The starting design was an antibody Fv directed against a tail assembly chaperone from Alphaproteobacteria, possibly a single domain of that protein.

Target sequence: MADRTFTITKDGDEIPVIYTDDVLSEFRENKVALVDAEIETLRDRLFDRDDPPADAPRGADTRLGIVGPLIMEALDEGKETVVAQCVLWLAARHPEITGLEIFFGQFRYVSTAGADGASSMVH

Starting design: VH: EVQLVESGGGLVQPGGSLRLSCAASGFTLSSYNIHWVRQAPGKGLEWVASIRPSSGSTSYADSVKGRFTISADTSKNTAYLQMNSLRAEDTAVYYCARSAQIFVKPGGNPAGGRIDYWGQGTLVTVSS VL: DIQMTQSPSSLSASVGDRVTITCRASQSIGNDLAWYQQKPGKAPKLLIYSGSSLQSGVPSRFSGSRSGTDFTLTISSLQPEDFATYYCQQYYSTLYTFGQGTKVEIK

Predicted complex (target, then binder):
């Protein structure tokens, strides 16, 4: 099994998150729907359906505006399990996203398409 | 480029103490786990200790528990191995090595990880 | 502790030979196994990770495989620069363990 890498860059420092296809497949089968529900609950609590997260492109998955900040908070708090779960969720639901850039309390997704409409959030 | 540079090796008597340093450059220490691995002359590799600098979590081989302490100073980008109550069998080249901080196991939990980079080592000789 | 039993302890081979080194884990470790190459007076170098994945920059003549708890490193056509000692290492546990090493000598 080859490793996959999701690269988080925080203020210029790289933090690789490494997993295998088997780990991702197990997550898809057993956990992705539970994590969907948790993200969607948080989104609905924090944002009105008619007032989506800032900088979300039209047609973009509004859950992306929740997951980025969750990763940022988890890294600051040393909650590596939360980081791992969020990265697996991104790999499962948005395989074109290969990384996350974090700078000055903001974030931006990195994708293979370069024009997928991934967005950043300002605090 | 990634570098790990060990220092502090030397000759010490049995029962003595020595502190090794591992200076990291080309990466941020808190983004990786740091390991000490030793090799006695003519022998194989033996893992000694590990630290996750972000949390301070440590682990040790049974052969060194209670005698060796691994630590890190993220402000100096440096890891250390404090070696006390040294014995002749501790004579070895001591390598510093790193692994990715977040290596995801089945079930989605972080775990250890493969060592992707090694320093060049520092020799510790414990002899009368 | 997870014990890694490596064989043979040494071998001699000619340039161009196919060389096989085996490593057995004392319990299931999944694919959490790495192979390292160490040349005299040098630090170890990662060759194979996850049992079969080639590290960047490693020649394709190196390959790894797994059957249960048995892992194999293969050099398909031995080259003069492959004279070295090879170690397997499990990273399934945070208590890392290495095989005892296999010295490969070129005739």
């Amino acid at each position: 099994m080859a490793d996959r890498t999701f690269t988080i860059t925080k203020d210029g420092d790289e933090i690789p998150v490494i997993y295998t296809d088997d780990v991702l497949s197990e997550f898809r089968e057993n956990k992705v729907a539970l994590v969907d529900a948790e993200i969607e609950t948080l989104r609905d609590r924090l944002f009105d359906r008619d007032d989506p997260p800032a900088d979300a492109p039209r047609g973009a998955d509004t859950r992306l505006g929740i997951v980025g900040p969750l990763i940022m908070e988890a890294l600051d708090e040393g909650k590596e399990t939360v980081v791992a779960q969020c990265v697996l969720w991104l790999a499962a639901r948005h395989p074109e996203i290969t990384g996350l850039e974090i700078f000055f309390g903001q974030f931006r997704y990195v994708s293979t398409a370069g024009a997928d409409g991934a967005s950043s959030m300002v605090h | 480029e990634v570098q790990l540079v060990e220092s502090g090796g030397g000759l010490v008597q049995p029962g003595g103490s020595l502190r090794l340093s591992c200076a990291a450059s080309g990466f941020t220490l808190s983004s990786y786990n740091i390991h000490w691995v030793r090799q006695a002359p003519g022998k194989g590799l033996e893992w000694v200790a590990s630290i996750r600098p972000s949390s301070g979590s440590t682990s040790y081989a049974d052969s060194v528990k209670g005698r060796f302490t691994i630590s890190a100073d993220t402000s100096k980008n440096t890891a250390y191995l404090q070696m006390n109550s040294l014995r002749a069998e501790d004579t070895a080249v001591y390598y510093c090595a790193r692994s990715a901080q977040i290596f995801v196991k089945p079930g989605g939990n972080p775990a250890g990880g493969r060592i992707d980079y090694w320093g060049q080592g520092t020799l510790v000789t414990v002899s009368s | 502790d997870i014990q890694m039993t490596q064989s043979p302890s040494s071998l001699s081979a000619s340039v161009g030979d196919r060389v096989t080194i085996t490593c057995r884990a004392s319990q299931s470790i999944g694919n959490d196994l790495a192979w390292y190459q160490q040349k005299p007076g040098k630090a170890p170098k990662l060759l194979i990770y996850s049992g079969s994945s080639l590290q960047s920059g490693v020649p394709s003549r190196f390959s790894g495989s797994r059957s249960g708890t048995d892992f194999t490193l293969t050099i398909s056509s031995l080259q003069p620069e492959d004279f070295a000692t090879y170690y397997c290492q499990q990273y399934y546990s945070t208590l890392y363990t290495f095989g005892q090493g296999t010295k490969v000598e070129i005739k």

Antibody residues are labelled HC (heavy chain) or LC (light chain), and unlabelled residues belong to the target. Numbering is sequential along each chain and follows no antibody scheme. All structures were predicted, and the effect of each sequence change was inferred from computation, not measured.

The Fv sat on the target mainly through CDR-H3. HC I102 and HC V104 formed backbone hydrogen bonds with I18, in a target strand, while the rest of the loop reached helical residues including V23, E26 and E80. CDR-H1 lay along D13 and P16. HC R52 formed a salt bridge with E80 and HC R114 with D3, which also met LC Y49 and LC S50. Each design was made from, and compared with, the best one so far, termed the baseline.

## Design 1: HC 52, 110 and 112

The HC substitutions were R to K at position 52, P to I at position 110 and G to N at position 112. The arginine, in CDR-H2, had paired with E80, the proline had rested on E80 and T81, and the glycine had no steady contact. The design outperformed the starting Fv in silico by a wide margin and became the baseline. HC K52 kept the salt bridge, HC I110 lay against E80, and HC N112 stayed free. Losing the proline may have let CDR-H3 settle better, but the contacts changed too little to explain the gain.

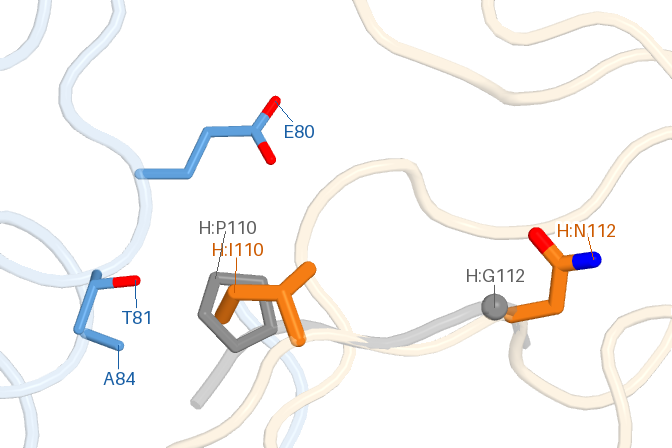
HC P to I at position 110 and G to N at position 112 near E80, T81 and A84, with old side chains gray, new ones orange and target residues blue. In every panel, a dashed line is a polar contact in that particular model; the text counts only contacts that most of the models share.

## Design 2: HC 52 and 104

HC K52, the partner of E80, became D. It was joined by V to I at HC position 104, where valine had bonded to the I18 backbone and touched Y19, V23 and A84. This design underperformed the baseline in silico. The isoleucine kept those contacts and added V17 and L88, but HC D52 put a negative charge beside E80. Repulsion in place of a salt bridge was the likelier cause.

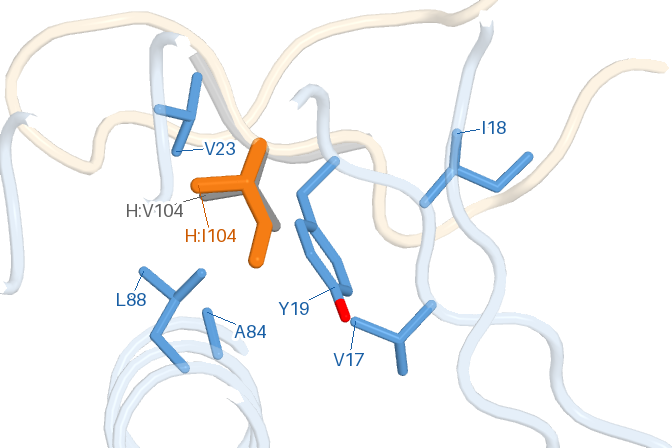
HC V to I at position 104 among V17, I18, Y19, V23, A84 and L88.

## Design 3: HC 108, 110 and 114

CDR-H3 received G to F at position 108, I to L at position 110 and R to G at position 114. The old residues had, respectively, grazed T81, leaned on E80 and paired with D3. In silico, the result underperformed heavily, and no reliable binding mode emerged. Added bulk or the missing positive charge could have been responsible.

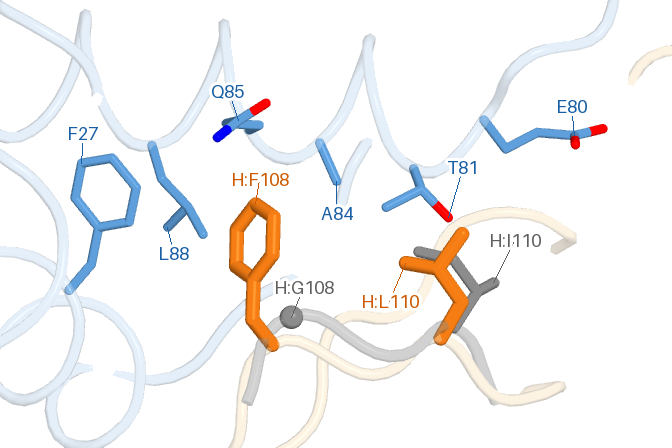
HC G to F at position 108 and I to L at position 110 near E80, T81, A84 and L88.

## Design 4: HC 108 and 111

G to F at HC position 108, next to T81, was combined with A to G at HC position 111, which had no lasting contact. The pair greatly underperformed in silico and could not be placed with confidence. The phenylalanine, shared with design 3, was the main suspect, since glycine permits turns that a bulky residue may disrupt.

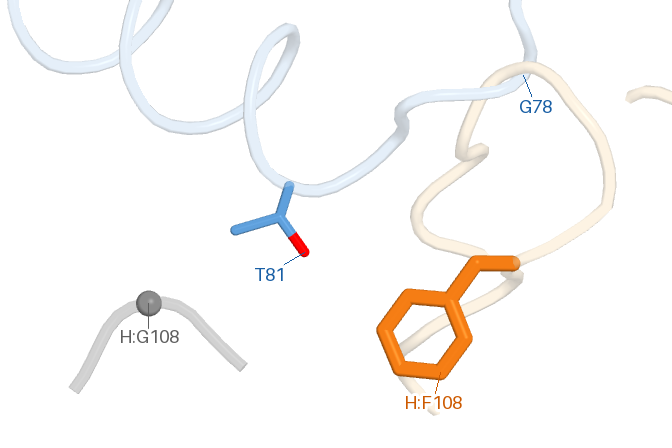
HC G to F at position 108, laid onto the baseline pose near G78 and T81.

## Design 5: HC 103 and 114

The HC substitutions were F to E at position 103, which had lain against I18, and R to G at position 114, which had paired with D3. The design underperformed severely in silico, leaving its position on the target uncertain. It gave up both a hydrophobic contact and a favorable charge, and either loss could have mattered.

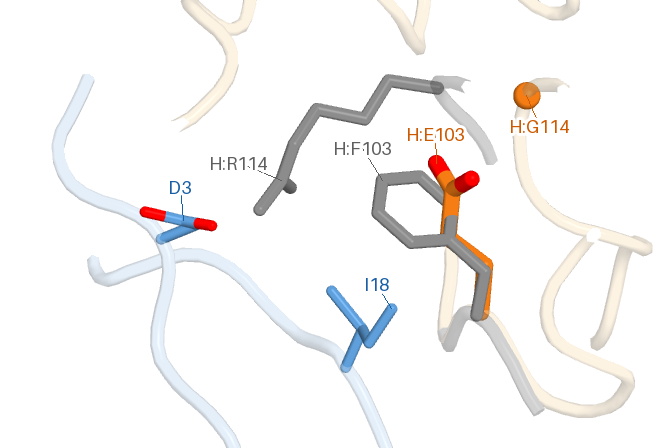
HC F to E at position 103 and R to G at position 114, with I18 and D3.

## Design 6: HC 101 and 111

Q to I at HC position 101 replaced a residue that had packed against E80 and hydrogen-bonded to it. A to G at the non-contacting HC position 111 accompanied it. The design outperformed the baseline in silico, and both were carried forward. HC I101 only brushed E80, HC G111 remained free, and HC A100 loosened from I18, so the contacts did not explain the gain. Isoleucine's preference for extended backbone may have helped. The tolerated glycine also strengthened the case against HC F108 in design 4.

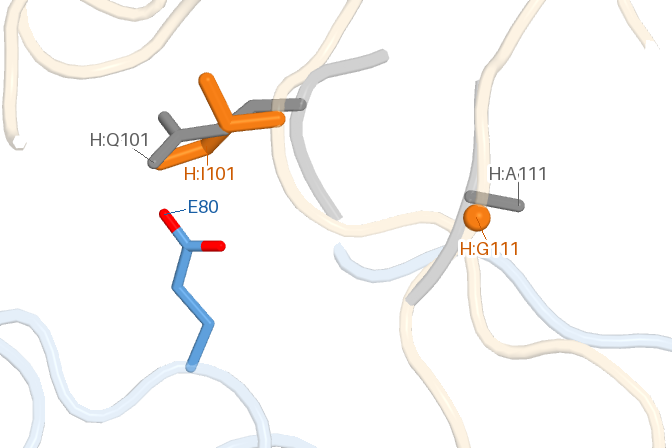
HC Q to I at position 101 and A to G at position 111, with E80.

## Design 7: HC 32 and 106

This design carried Y to N at HC position 32, lightly touching E14 and P16, and P to W at HC position 106, resting on V23. It underperformed badly in silico, with no dependable pose. Tryptophan may have been too large beside the helix, although removing the CDR-H1 ring could also have contributed.

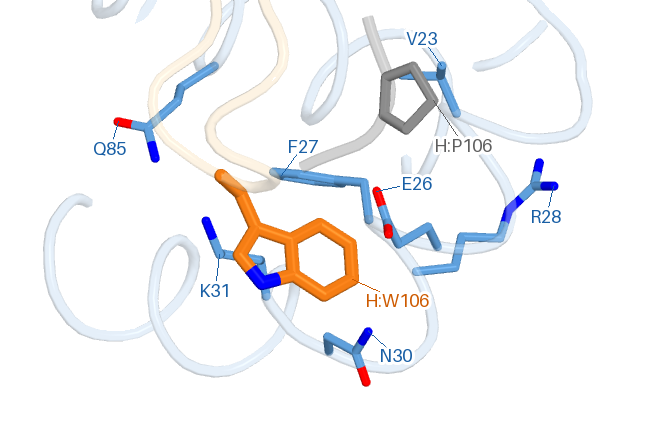
HC P to W at position 106, laid onto the baseline pose near V23, E26, F27 and K31.

## Design 8: HC 100 and 107, LC 31

The HC received A to Y at position 100, which had skimmed P16 and I18, and G to Y at position 107, whose backbone had bonded to E26. The LC received N to I at position 31, which had no stable contact. A large underperformance in silico followed. Yet HC Y100 packed against P16 and I18, HC Y107 kept its bond and pressed on E26, and HC F103 reached D3. These added contacts did not account for the loss, which perhaps reflected strain in the loop.

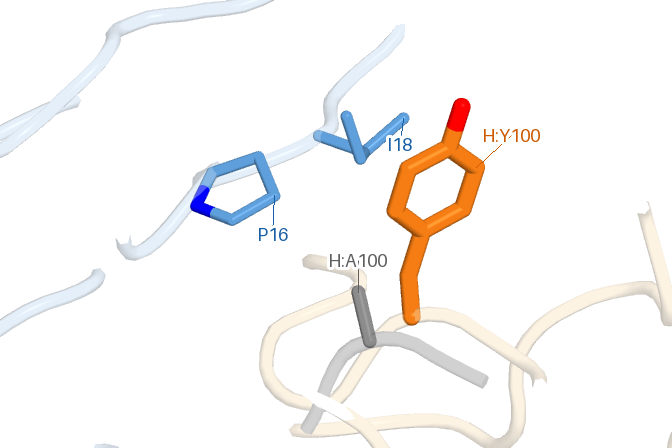
HC A to Y at position 100 beside P16 and I18.

## Design 9: HC 52, LC 53

K to Y at HC position 52, the salt bridge to E80, came with S to R at LC position 53, a CDR-L2 residue just touching M1 and A2. The design strongly underperformed in silico. LC R53 settled against A2, but HC Y52 held no steady contact. As in design 2, the result suggested that E80 needed a positive partner here.

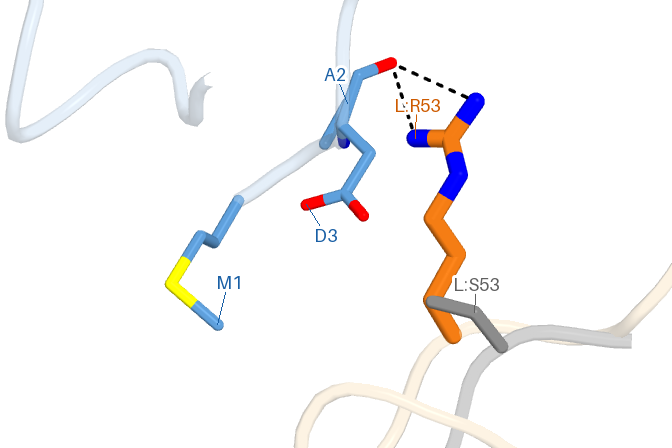
LC S to R at position 53 near M1, A2 and D3.

## Design 10: HC 102 and 105

I to H at HC position 102 altered a residue that had paired with the I18 backbone and nestled among V17, E80 and V83. K to W at HC position 105 altered one that only grazed V23. Together they underperformed in silico by a wide margin, and the complex was not confidently modelled. A polar histidine probably fitted poorly between the valines, though the tryptophan was not tested separately.

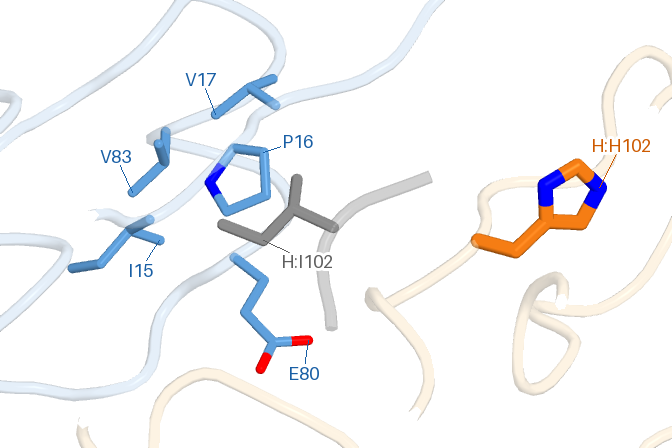
HC I to H at position 102, laid onto the baseline pose among V17, E80 and V83.

## Design 11: HC 29 and 109

The substitutions were L to I at HC position 29, in CDR-H1, and N to T at HC position 109, in CDR-H3. Neither original residue had held a contact. The design outperformed the baseline in silico and replaced it. The new residues made no steady contact either, so any benefit was presumably indirect, through loop shape.

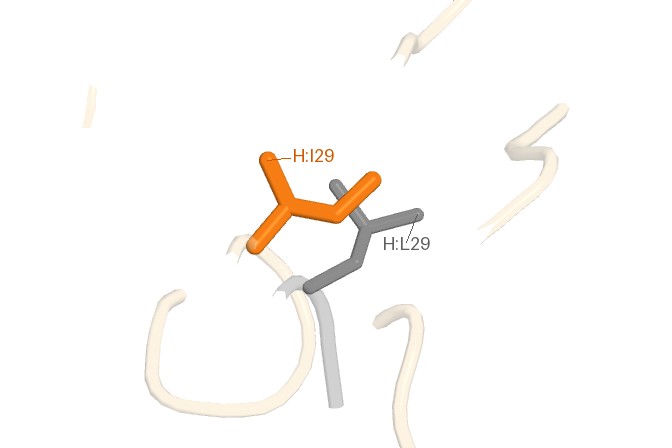
HC L to I at position 29, with no target residue close enough to be drawn.

## Design 12: HC 32 and 106

HC Y32, then lying on P16, became F, alongside P to E at HC position 106, which had touched V23. The design roughly matched the baseline in silico and was not retained. HC F32 preserved the P16 contact, suggesting that the ring sufficed. HC E106 sat near the like-charged E26, while HC S31 lost its bond to E14 and HC V104 its contact with V23. These changes were either cheap or offset by the phenylalanine.

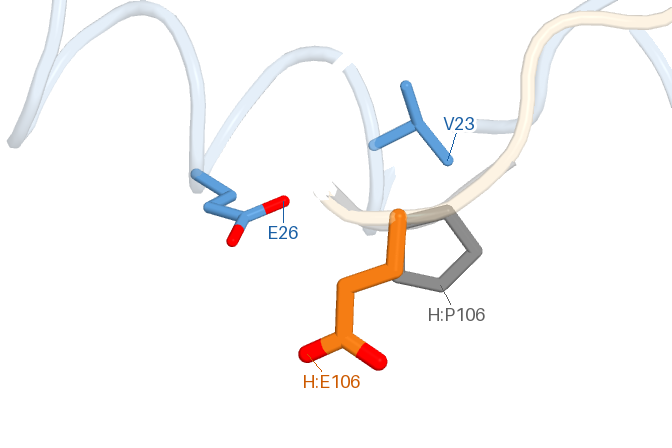
HC P to E at position 106 near V23 and E26.

## Design 13: HC 101, LC 31

I to P at HC position 101, lightly touching I15 and E80, was paired with N to D at the non-contacting LC position 31. In silico, the design underperformed the baseline. HC P101 packed against I15 and P16, while LC D31 approached D22. Repulsion between the aspartates, or a proline constraining the paired strand, may have outweighed that packing.

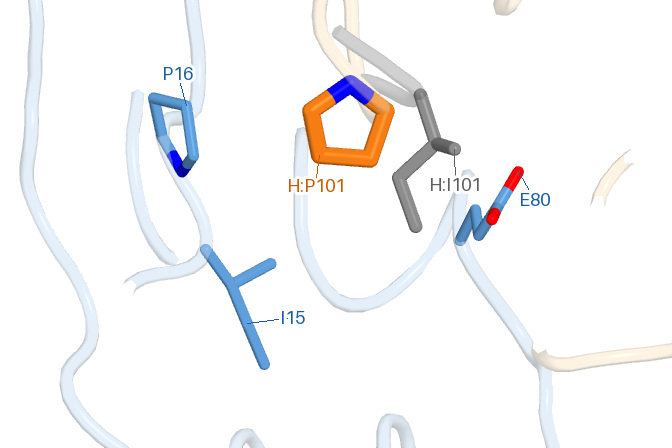
HC I to P at position 101 near I15, P16 and E80.

## Design 14: HC 107, LC 53

The substitutions were G to A at HC position 107, whose backbone had bonded to E26 and K31, and S to N at LC position 53, which had bonded to the backbone of M1 and A2. The pair underperformed in silico. HC A107 held only E26, LC N53 kept the M1 bond but merely packed against A2, and HC Y32 left P16. Even a methyl group may have disturbed the glycine turn, though the LC change could share the cost.

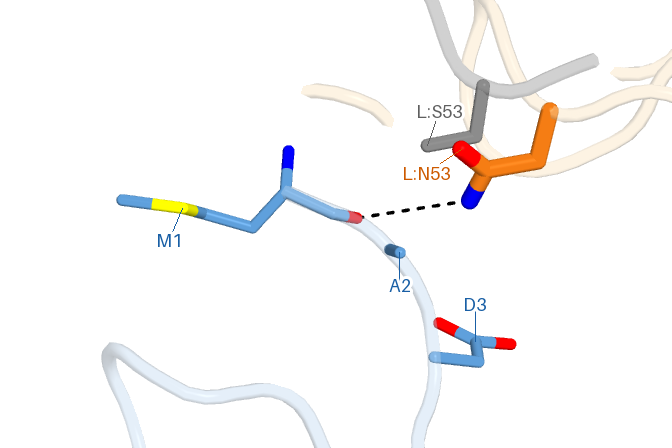
LC S to N at position 53 beside M1, A2 and D3.

## Design 15: HC 31, LC 50

S to I at HC position 31 replaced a serine that had bonded to the E14 backbone and touched I15. S to Y at LC position 50 replaced one grazing M1 and D3. The design underperformed sharply in silico. HC I31 packed against E14 and I15 without the hydrogen bond, and LC Y50 only skimmed T20 and D22. HC T28 lost its packing on D13 and LC S53 its bond to M1, suggesting that the larger residues unsettled both edges of the interface.

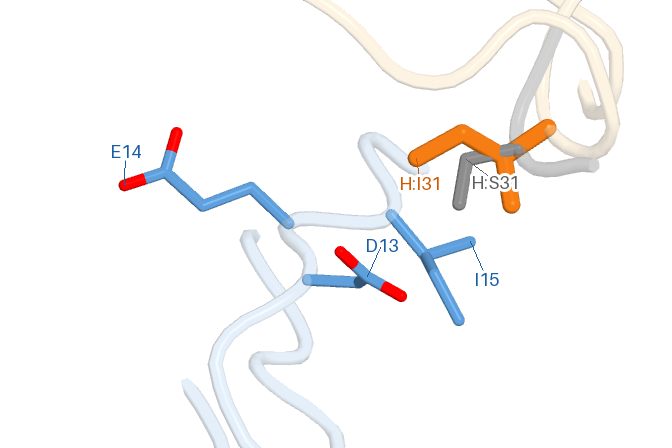
HC S to I at position 31 along D13, E14 and I15.

## Design 16: HC 100, LC 49

A to Y at HC position 100, in slight contact with P16 and I18, was combined with Y to L at LC position 49, a framework residue against D3. The underperformance in silico was large. HC Y100 packed against P16 and I18 and LC L49 still met D3, but HC S31 slipped off I15. Together with design 8, this hinted that tyrosine crowded the base of CDR-H3, although it was never tested alone.

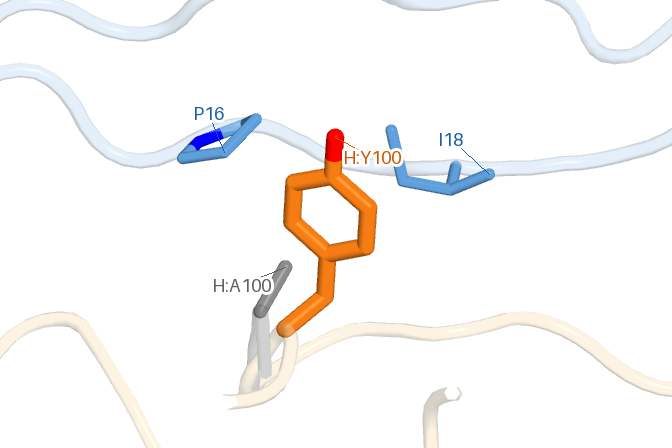
HC A to Y at position 100, with P16 and I18.

## Design 17: HC 107 and 114

The HC received G to D at position 107, bonded through its backbone to E26 and K31, and R to H at position 114, the partner of D3. This design greatly underperformed in silico. HC D107 held only K31, HC H114 had no steady contact, and LC S53 lost its bond to M1. Aspartate probably suited the acidic E26 poorly, and the shorter, mostly neutral histidine could not sustain the salt bridge.

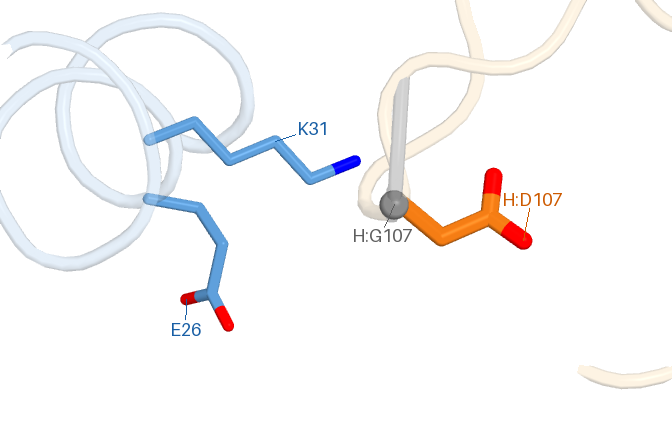
HC G to D at position 107 beside E26 and K31.

## The resulting design

Design 11 was the best overall, outperforming the starting Fv in silico by a wide margin with a confidently predicted interface. It carried HC I29, HC K52, HC I101, HC T109, HC I110, HC G111 and HC N112 with an unchanged LC.

Final sequence: VH: EVQLVESGGGLVQPGGSLRLSCAASGFTISSYNIHWVRQAPGKGLEWVASIKPSSGSTSYADSVKGRFTISADTSKNTAYLQMNSLRAEDTAVYYCARSAIIFVKPGGTIGNGRIDYWGQGTLVTVSS VL: DIQMTQSPSSLSASVGDRVTITCRASQSIGNDLAWYQQKPGKAPKLLIYSGSSLQSGVPSRFSGSRSGTDFTLTISSLQPEDFATYYCQQYYSTLYTFGQGTKVEIK

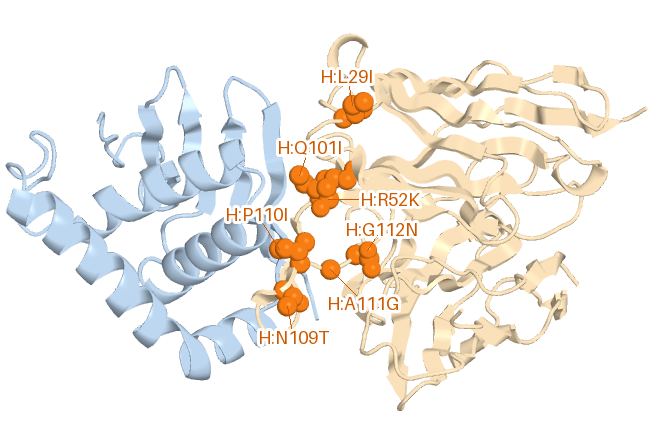
The final complex, with the target pale blue, the Fv pale orange and side chains that differ from the start as orange spheres.

## What the target asked of a binder

Because substitutions came in groups, preferences at single positions remained inferences. The predictions favored a CDR-H3 paired with the I18 backbone and lined with hydrophobic residues: HC I102 against V17 and E80, HC F103 against I18, and HC V104 against Y19, V23 and A84. They favored positive partners for the acidic residues, lysine or arginine at HC 52 for E80 and arginine at HC 114 for D3. Glycine at HC 107 presented its backbone to E26 and K31, and HC I110 covered E80 and T81. At the edges, the favored designs kept an aromatic ring at HC 32 for P16, and serines at HC 31 and LC 53 to bond with the target backbone.

The predictions argued against bulky aromatics at HC 100 and HC 105 to 108, polar replacements at HC 102 and 103, and an aspartate facing E80 or D22. Extra packing did not itself improve the predicted interface, and the gains came with the strand pairing and salt bridges intact.